Side-chain swaps in a minibinder for a bacterial HEPN domain protein

The target is a bacterial HEPN domain-containing protein, and the sequence used here may be just one domain of it: MSEEFNLWLEKARESLDDAVASLRNHRYGLTAWCCQQSLEKLLKAAIIKRKNQRPRKIHDLLPLLRESGLDMPEAKITEIAKISKFYFLVRYPDINRKFFATPQIAKTTLEKTKEIFLWIEKKLTE

Its site is a mostly helical surface where aromatic and aliphatic side chains lie among lysines. The starting design is an 84-residue minibinder: MKEVYEFLLTVFGGDVKKAQKGLKALENNPQALDFILTIRKRVIKLRGKDPDTVQEFIDIAKIVVEMAIKEQEAREKASGISPQ

Backbone model:
């Protein structure tokens, strides 16, 4: 239990660090993808800790959030819903490139991901 | 731009006011317009074949158009012009 939780949490933090590094290197699509991955892994850690259950093997953030039982504020849920879509874009490189052609979406996504990540972490250490 | 407007009606579930705001915002944002035209082409190819994938593309289009609307409304507020 705690070993699997710690592994997911470690992987979530690694993905967030990767998002930061990717933004620094002007890899905006990768930035957003790493943001989605960090929250996916963090929510899976949350499911393990809060529900004593293995998380479903899915990438959609909203079902994982519901499975976790976290009582997240509506504003953050709205941002998670947007971030969840960036996993879908990986399958369409032409669209992904156009979507992330400028840094603005990646920068905003990373800022919101850090806020959500911190919020979830606090809930897990209560 | 008629085809773009019709696509925006699909994106916003028939909401005429949102579609009109979107059209105005895209007219002032060539990069967003190019993206929306790209998404529209994908939706047309998948029409009647894969409704879940079509919905994902519609959701992505909605994100871009809503950002463009927000930017357009911010510009108009700064200049004292109300959006119509």

The binder's third helix meets target residues Tyr92, Asp94, Ile95, Lys98 and Phe99. Its fourth helix shares several of these and also reaches the target's Lys82, Lys85, Phe88, Leu89 and Ile105. Each step alters the working design, meaning the best so far, and is judged against it. All structures, gains, losses and neutral results described here are computed estimates, not measurements.

The first step swaps methionine 67 to glutamine, in the binder's fourth helix, and is predicted to be harmless. Both side chains rest against target Ile105, which suggests that a polar residue of similar length can serve here. With no advantage to the swap, the working design keeps methionine.

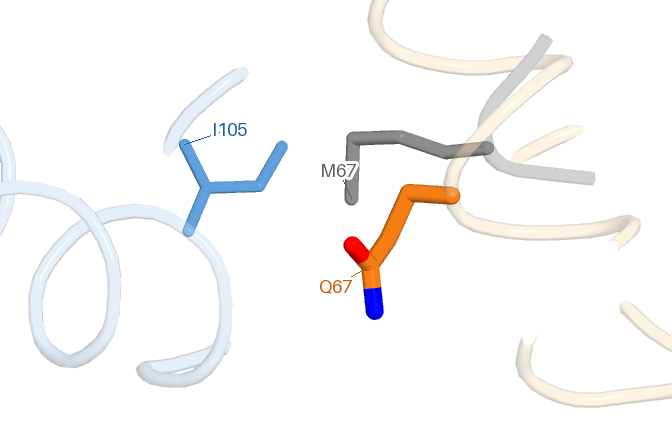
Methionine 67 to glutamine beside target Ile105, with the old side chain gray, the new one orange and the target blue. Dashes in these pictures mark polar contacts in a single prediction; a bond that most other predictions lack is treated as absent in the text.

Swapping glycine 80 to lysine, in a binder loop, is predicted to be neutral. Neither residue makes lasting contact with the target, so the added charge has no evident partner there. Glycine stays.

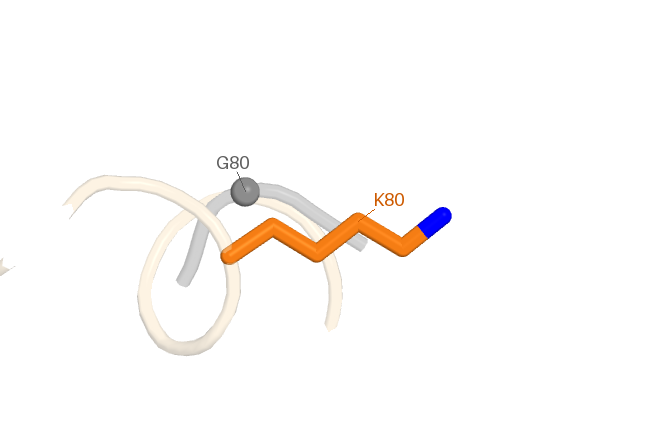
Glycine 80 to lysine, with no target residue near enough to be drawn.

Glutamate 56 to aspartate, in the fourth helix, is also predicted to be harmless. The shorter acid still forms a salt bridge with target Lys85 and lies against target Phe88, so one methylene seems dispensable. The swap is not adopted.

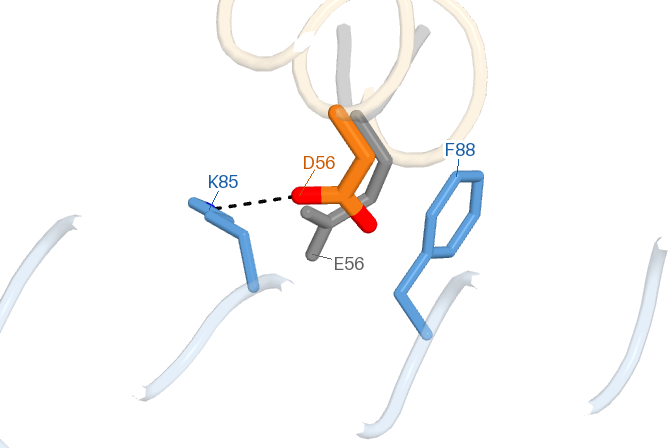
Glutamate 56 to aspartate, with target Lys85 and Phe88.

The next step changes phenylalanine 35 to leucine, in the third helix, and is predicted to be helpful. Leucine touches the same target residues as the ring does: Ile95, Lys98 and Phe99. Meanwhile, binder Asp34 gains packing against target Lys98, and binder Ile60 against target Phe88. A smaller hydrophobic side chain may let its neighbours settle more closely. Leu35 enters the working design.

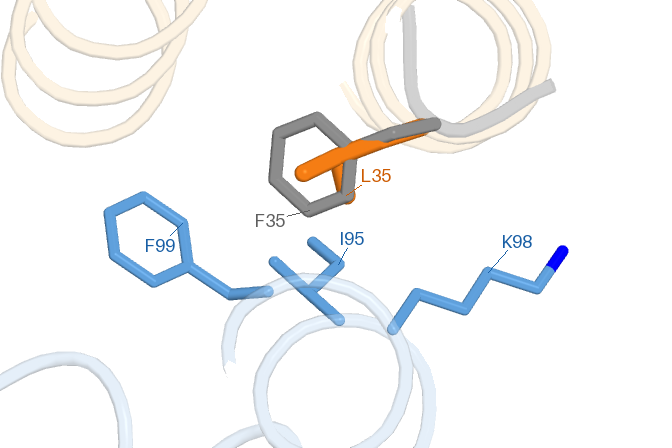
Phenylalanine 35 to leucine, with target Ile95, Lys98 and Phe99.

Isoleucine 63 to asparagine, in the fourth helix, is predicted to be harmless. Isoleucine lies against the target's Lys82, Lys85 and Phe99, whereas asparagine only grazes Lys82. The contacts do not explain why this loss is tolerated. Isoleucine is retained.

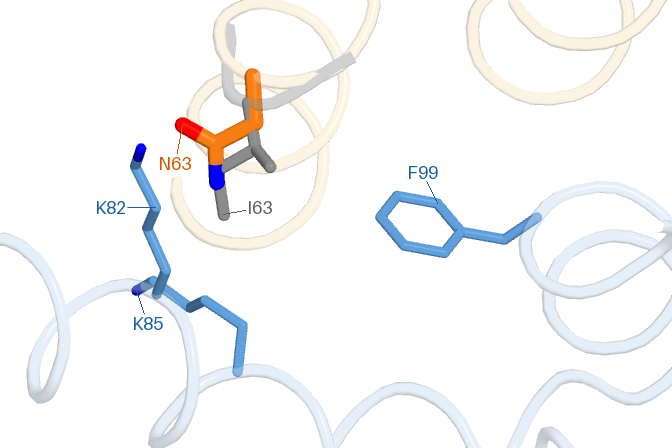
Isoleucine 63 to asparagine, with target Lys82, Lys85 and Phe99.

For aspartate 59 to glutamate, in the same helix, the predicted effect is neutral. Either acid packs against target Lys85 and pairs with its charge, the flexible lysine presumably absorbing the difference in reach. The working design is unchanged.

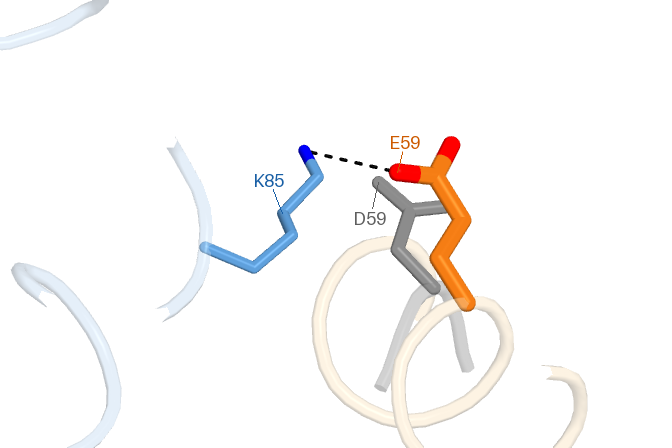
Aspartate 59 to glutamate, with target Lys85.

Swapping aspartate 34 to tryptophan, in the third helix, is predicted to be harmful. Aspartate both touches target Lys98 and forms a salt bridge with it. Tryptophan keeps the contact but has no negative charge, and its broad ring apparently cannot make up for the missing ion pair. Asp34 stays.

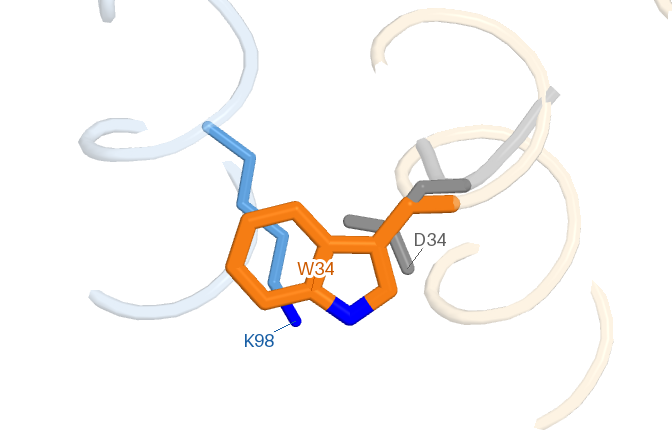
Aspartate 34 to tryptophan, with target Lys98.

Farther along that helix, arginine 42 to methionine is predicted to be harmless. Arginine leans on the target's Tyr92 and Ile95 and pairs with its Asp94, while methionine keeps only the Tyr92 contact. This salt bridge seems to be worth less than the one to Lys98, perhaps because the cost of taking its charges out of water offsets their attraction. Arginine remains.

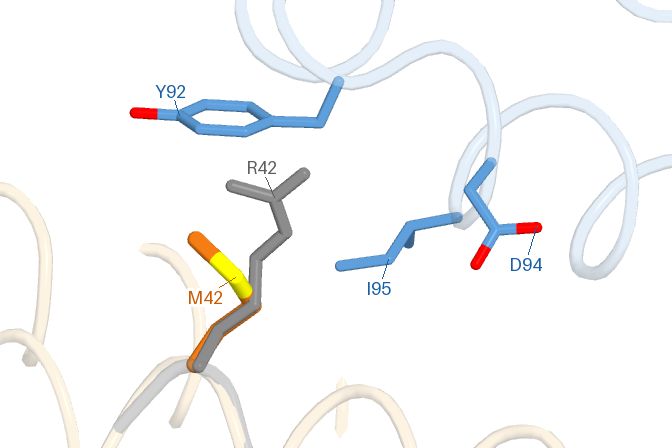
Arginine 42 to methionine, with target Tyr92, Asp94 and Ile95.

One step combines leucine 35 to tyrosine with phenylalanine 57 to tyrosine, one swap in each contacting helix, and is predicted to be very harmful. In the working design, Leu35 covers target Ile95, Lys98 and Phe99, and Phe57 covers target Phe88, Tyr92 and Ile95. The variant cannot be placed reliably on the target, so its contacts are unknown. Hydroxyl groups may be costly to bury in these hydrophobic patches, but neither swap can be blamed separately. Both are dropped.

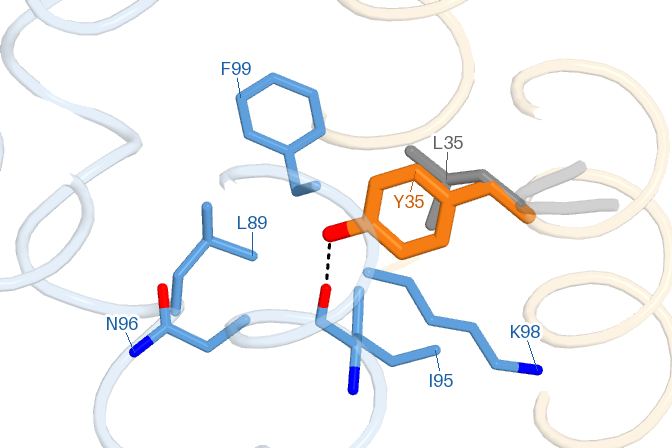
Leucine 35 to tyrosine, with target Leu89, Ile95, Asn96, Lys98 and Phe99.

Another step combines glutamate 56 to asparagine with valine 64 to alanine, both in the fourth helix, and is predicted to be helpful. Asparagine replaces the salt bridge to target Lys85 with a hydrogen bond and stays against target Phe88. Alanine, like valine, touches target Phe99, while binder Leu35 loses contact with target Ile95. Smaller side chains may seat the helix more comfortably, although the share due to each is unknown. Both swaps are carried forward.

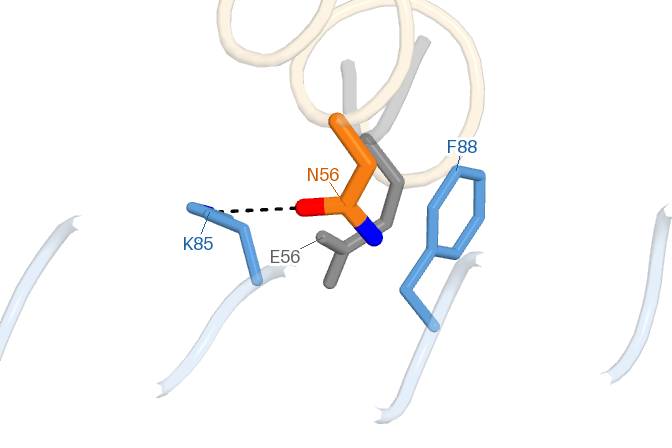
Glutamate 56 to asparagine, with target Lys85 and Phe88.

Methionine 67 to glutamine now recurs, and in this working design it is predicted to be helpful. Both residues again rest on target Ile105, so the contacts offer no explanation. Since the same swap is neutral in the starting design, its value may depend on the intervening changes at binder positions 35, 56 and 64. Gln67 is kept.

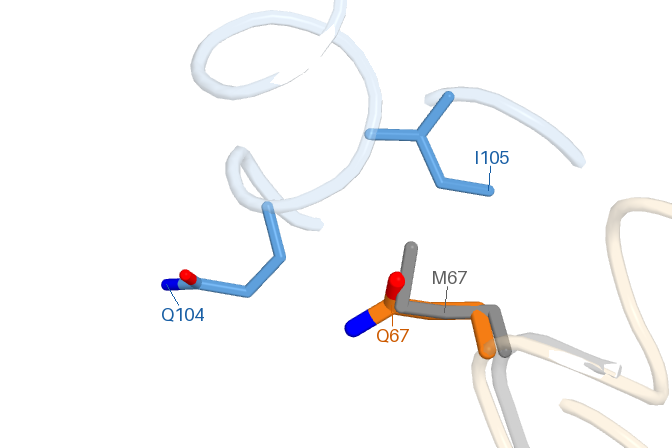
Methionine 67 to glutamine, with target Gln104 and Ile105.

Isoleucine 60 to arginine, in the fourth helix, is predicted to be strongly harmful. Isoleucine sits among the target's Lys85, Phe86, Leu89 and Phe99, and with arginine no dependable arrangement of the complex emerges. A long, positive side chain is probably ill suited to a hydrophobic patch bordered by a lysine. Ile60 stays.

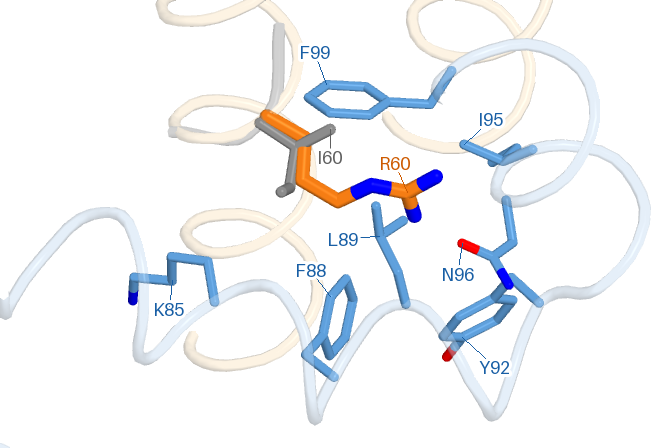
Isoleucine 60 to arginine, laid onto the earlier design's pose, with target residues including Lys85, Leu89 and Phe99.

Leucine 35 to tyrosine, paired this time with alanine 64 to proline, is predicted to be very harmful. Tyrosine keeps leucine's contacts with target Lys98 and Phe99 and adds Ile95. Proline still touches Phe99, but binder Gln67 parts from target Ile105. Proline cannot donate a backbone hydrogen bond and may distort the fourth helix, though the tyrosine could also contribute. Neither swap is kept.

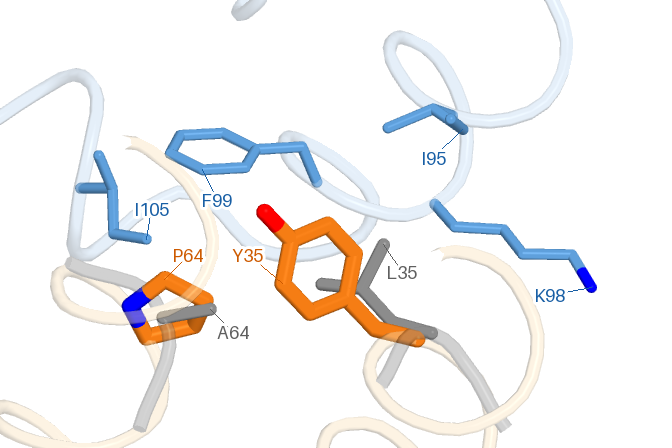
Leucine 35 to tyrosine and alanine 64 to proline, with target Ile95, Lys98, Phe99 and Ile105.

In the third helix, isoleucine 39 to valine is predicted to be harmless. Both branched side chains reach target Ile95, so the extra carbon appears to add little. The working design retains isoleucine.

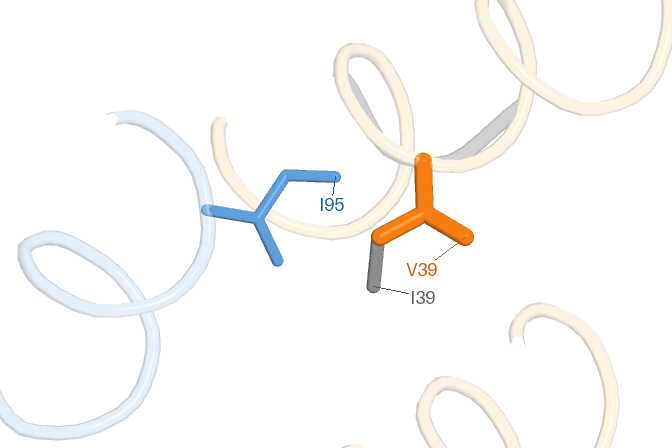
Isoleucine 39 to valine, with target Ile95.

Swapping phenylalanine 57 to tyrosine together with isoleucine 63 to tyrosine is predicted to be highly harmful. Tyr57 keeps the same three target partners, and Tyr63 adds target Phe86 and Ile105 to isoleucine's Lys82 and Phe99. However, binder Ile60 loses target Phe86, and binder Arg42 loses target Tyr92. Crowding at 63 or a poorly accommodated hydroxyl at 57 could be responsible, and the pair is set aside.

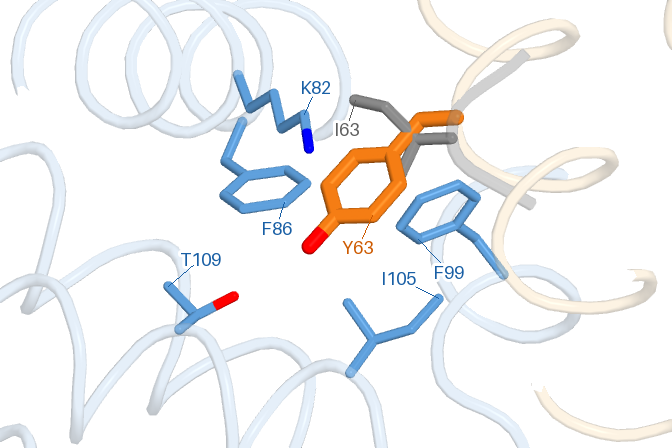
Isoleucine 63 to tyrosine, with target Lys82, Phe86, Phe99, Ile105 and Thr109.

The single swap of phenylalanine 57 to aspartate is predicted to be very harmful. The ring nestles against target Phe88, Tyr92 and Ile95, whereas aspartate merely brushes Phe88 and Ile95. Binder Arg42 also loses its salt bridge to target Asp94. The likely cost is that a short, charged group leaves a broad hydrophobic surface uncovered. Phe57 remains.

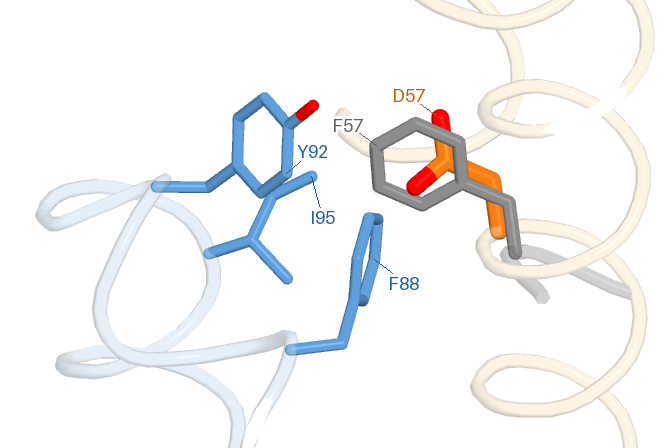
Phenylalanine 57 to aspartate, with target Phe88, Tyr92 and Ile95.

When phenylalanine 57 to tyrosine comes with isoleucine 63 to alanine, the step is predicted to be strongly harmful. Tyr57 holds target Phe88 and Tyr92 but loses Ile95, and Ala63 holds target Phe99 but loses Lys82. Contacts along the third helix shift too, with binder Thr38 and Arg42 replacing Ile39 against target Ile95. Every variant containing Tyr57 fares much worse, which casts suspicion on the hydroxyl, although that swap is never tested alone. Neither change is adopted.

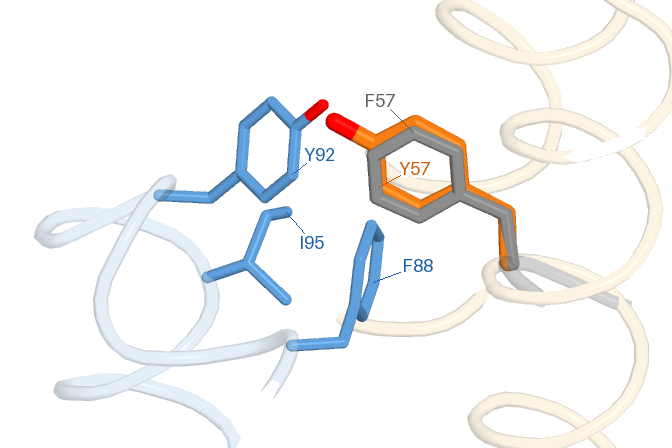
Phenylalanine 57 to tyrosine, with target Phe88, Tyr92 and Ile95.

Glutamine 31 to arginine, in the third helix, is predicted to be neutral. Glutamine scarcely reaches the target's loop residues Ala101 and Thr102, while arginine settles against Thr102. This contact seems too peripheral to matter, and glutamine stays.

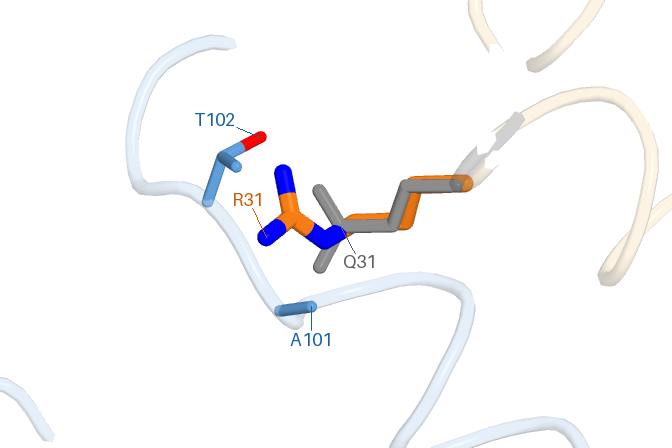
Glutamine 31 to arginine, with target Ala101 and Thr102.

The best design overall carries Leu35, Asn56, Ala64 and Gln67. It is predicted to be far better than the start, and its interface is modelled with confidence. Its sequence is: MKEVYEFLLTVFGGDVKKAQKGLKALENNPQALDLILTIRKRVIKLRGKDPDTVQNFIDIAKIAVEQAIKEQEAREKASGISPQ

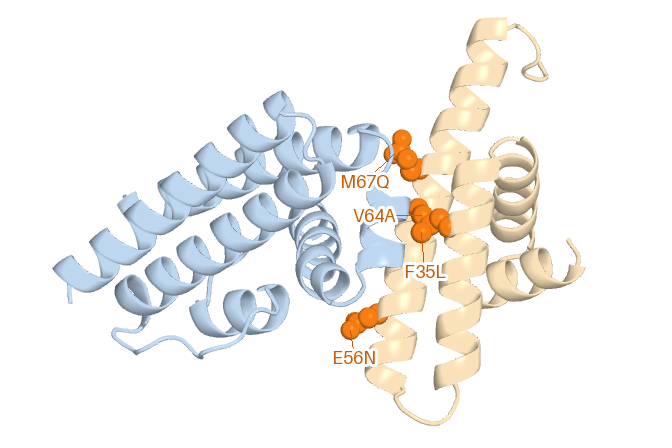
The whole final complex, with the target pale blue, the binder pale orange and the side chains that differ from the start as orange spheres.

The predictions favor a binder that covers this target's hydrophobic surface with nonpolar side chains of fitting size. Binder Phe57 supplies a plain aromatic ring for target Phe88, Tyr92 and Ile95, and Ile60 supplies a branched chain for target Phe86, Leu89 and Phe99. At binder position 35, leucine is preferred to phenylalanine, and at 34 an acid that pairs with target Lys98 is preferred to tryptophan. The binder's Asn56 and Ala64 are favored as a pair, and Gln67 once they and Leu35 are present.

The predictions leave some latitude at binder positions 31, 39, 42, 59 and 80, and allow asparagine at 63. They argue against aspartate at 57 and arginine at 60, and probably against charge there in general. On evidence from paired swaps only, they also discourage tyrosine at 35, 57 or 63 and proline at 64. Additional contacts alone bring no assured gain in the predictions, especially when neighbouring ones are lost.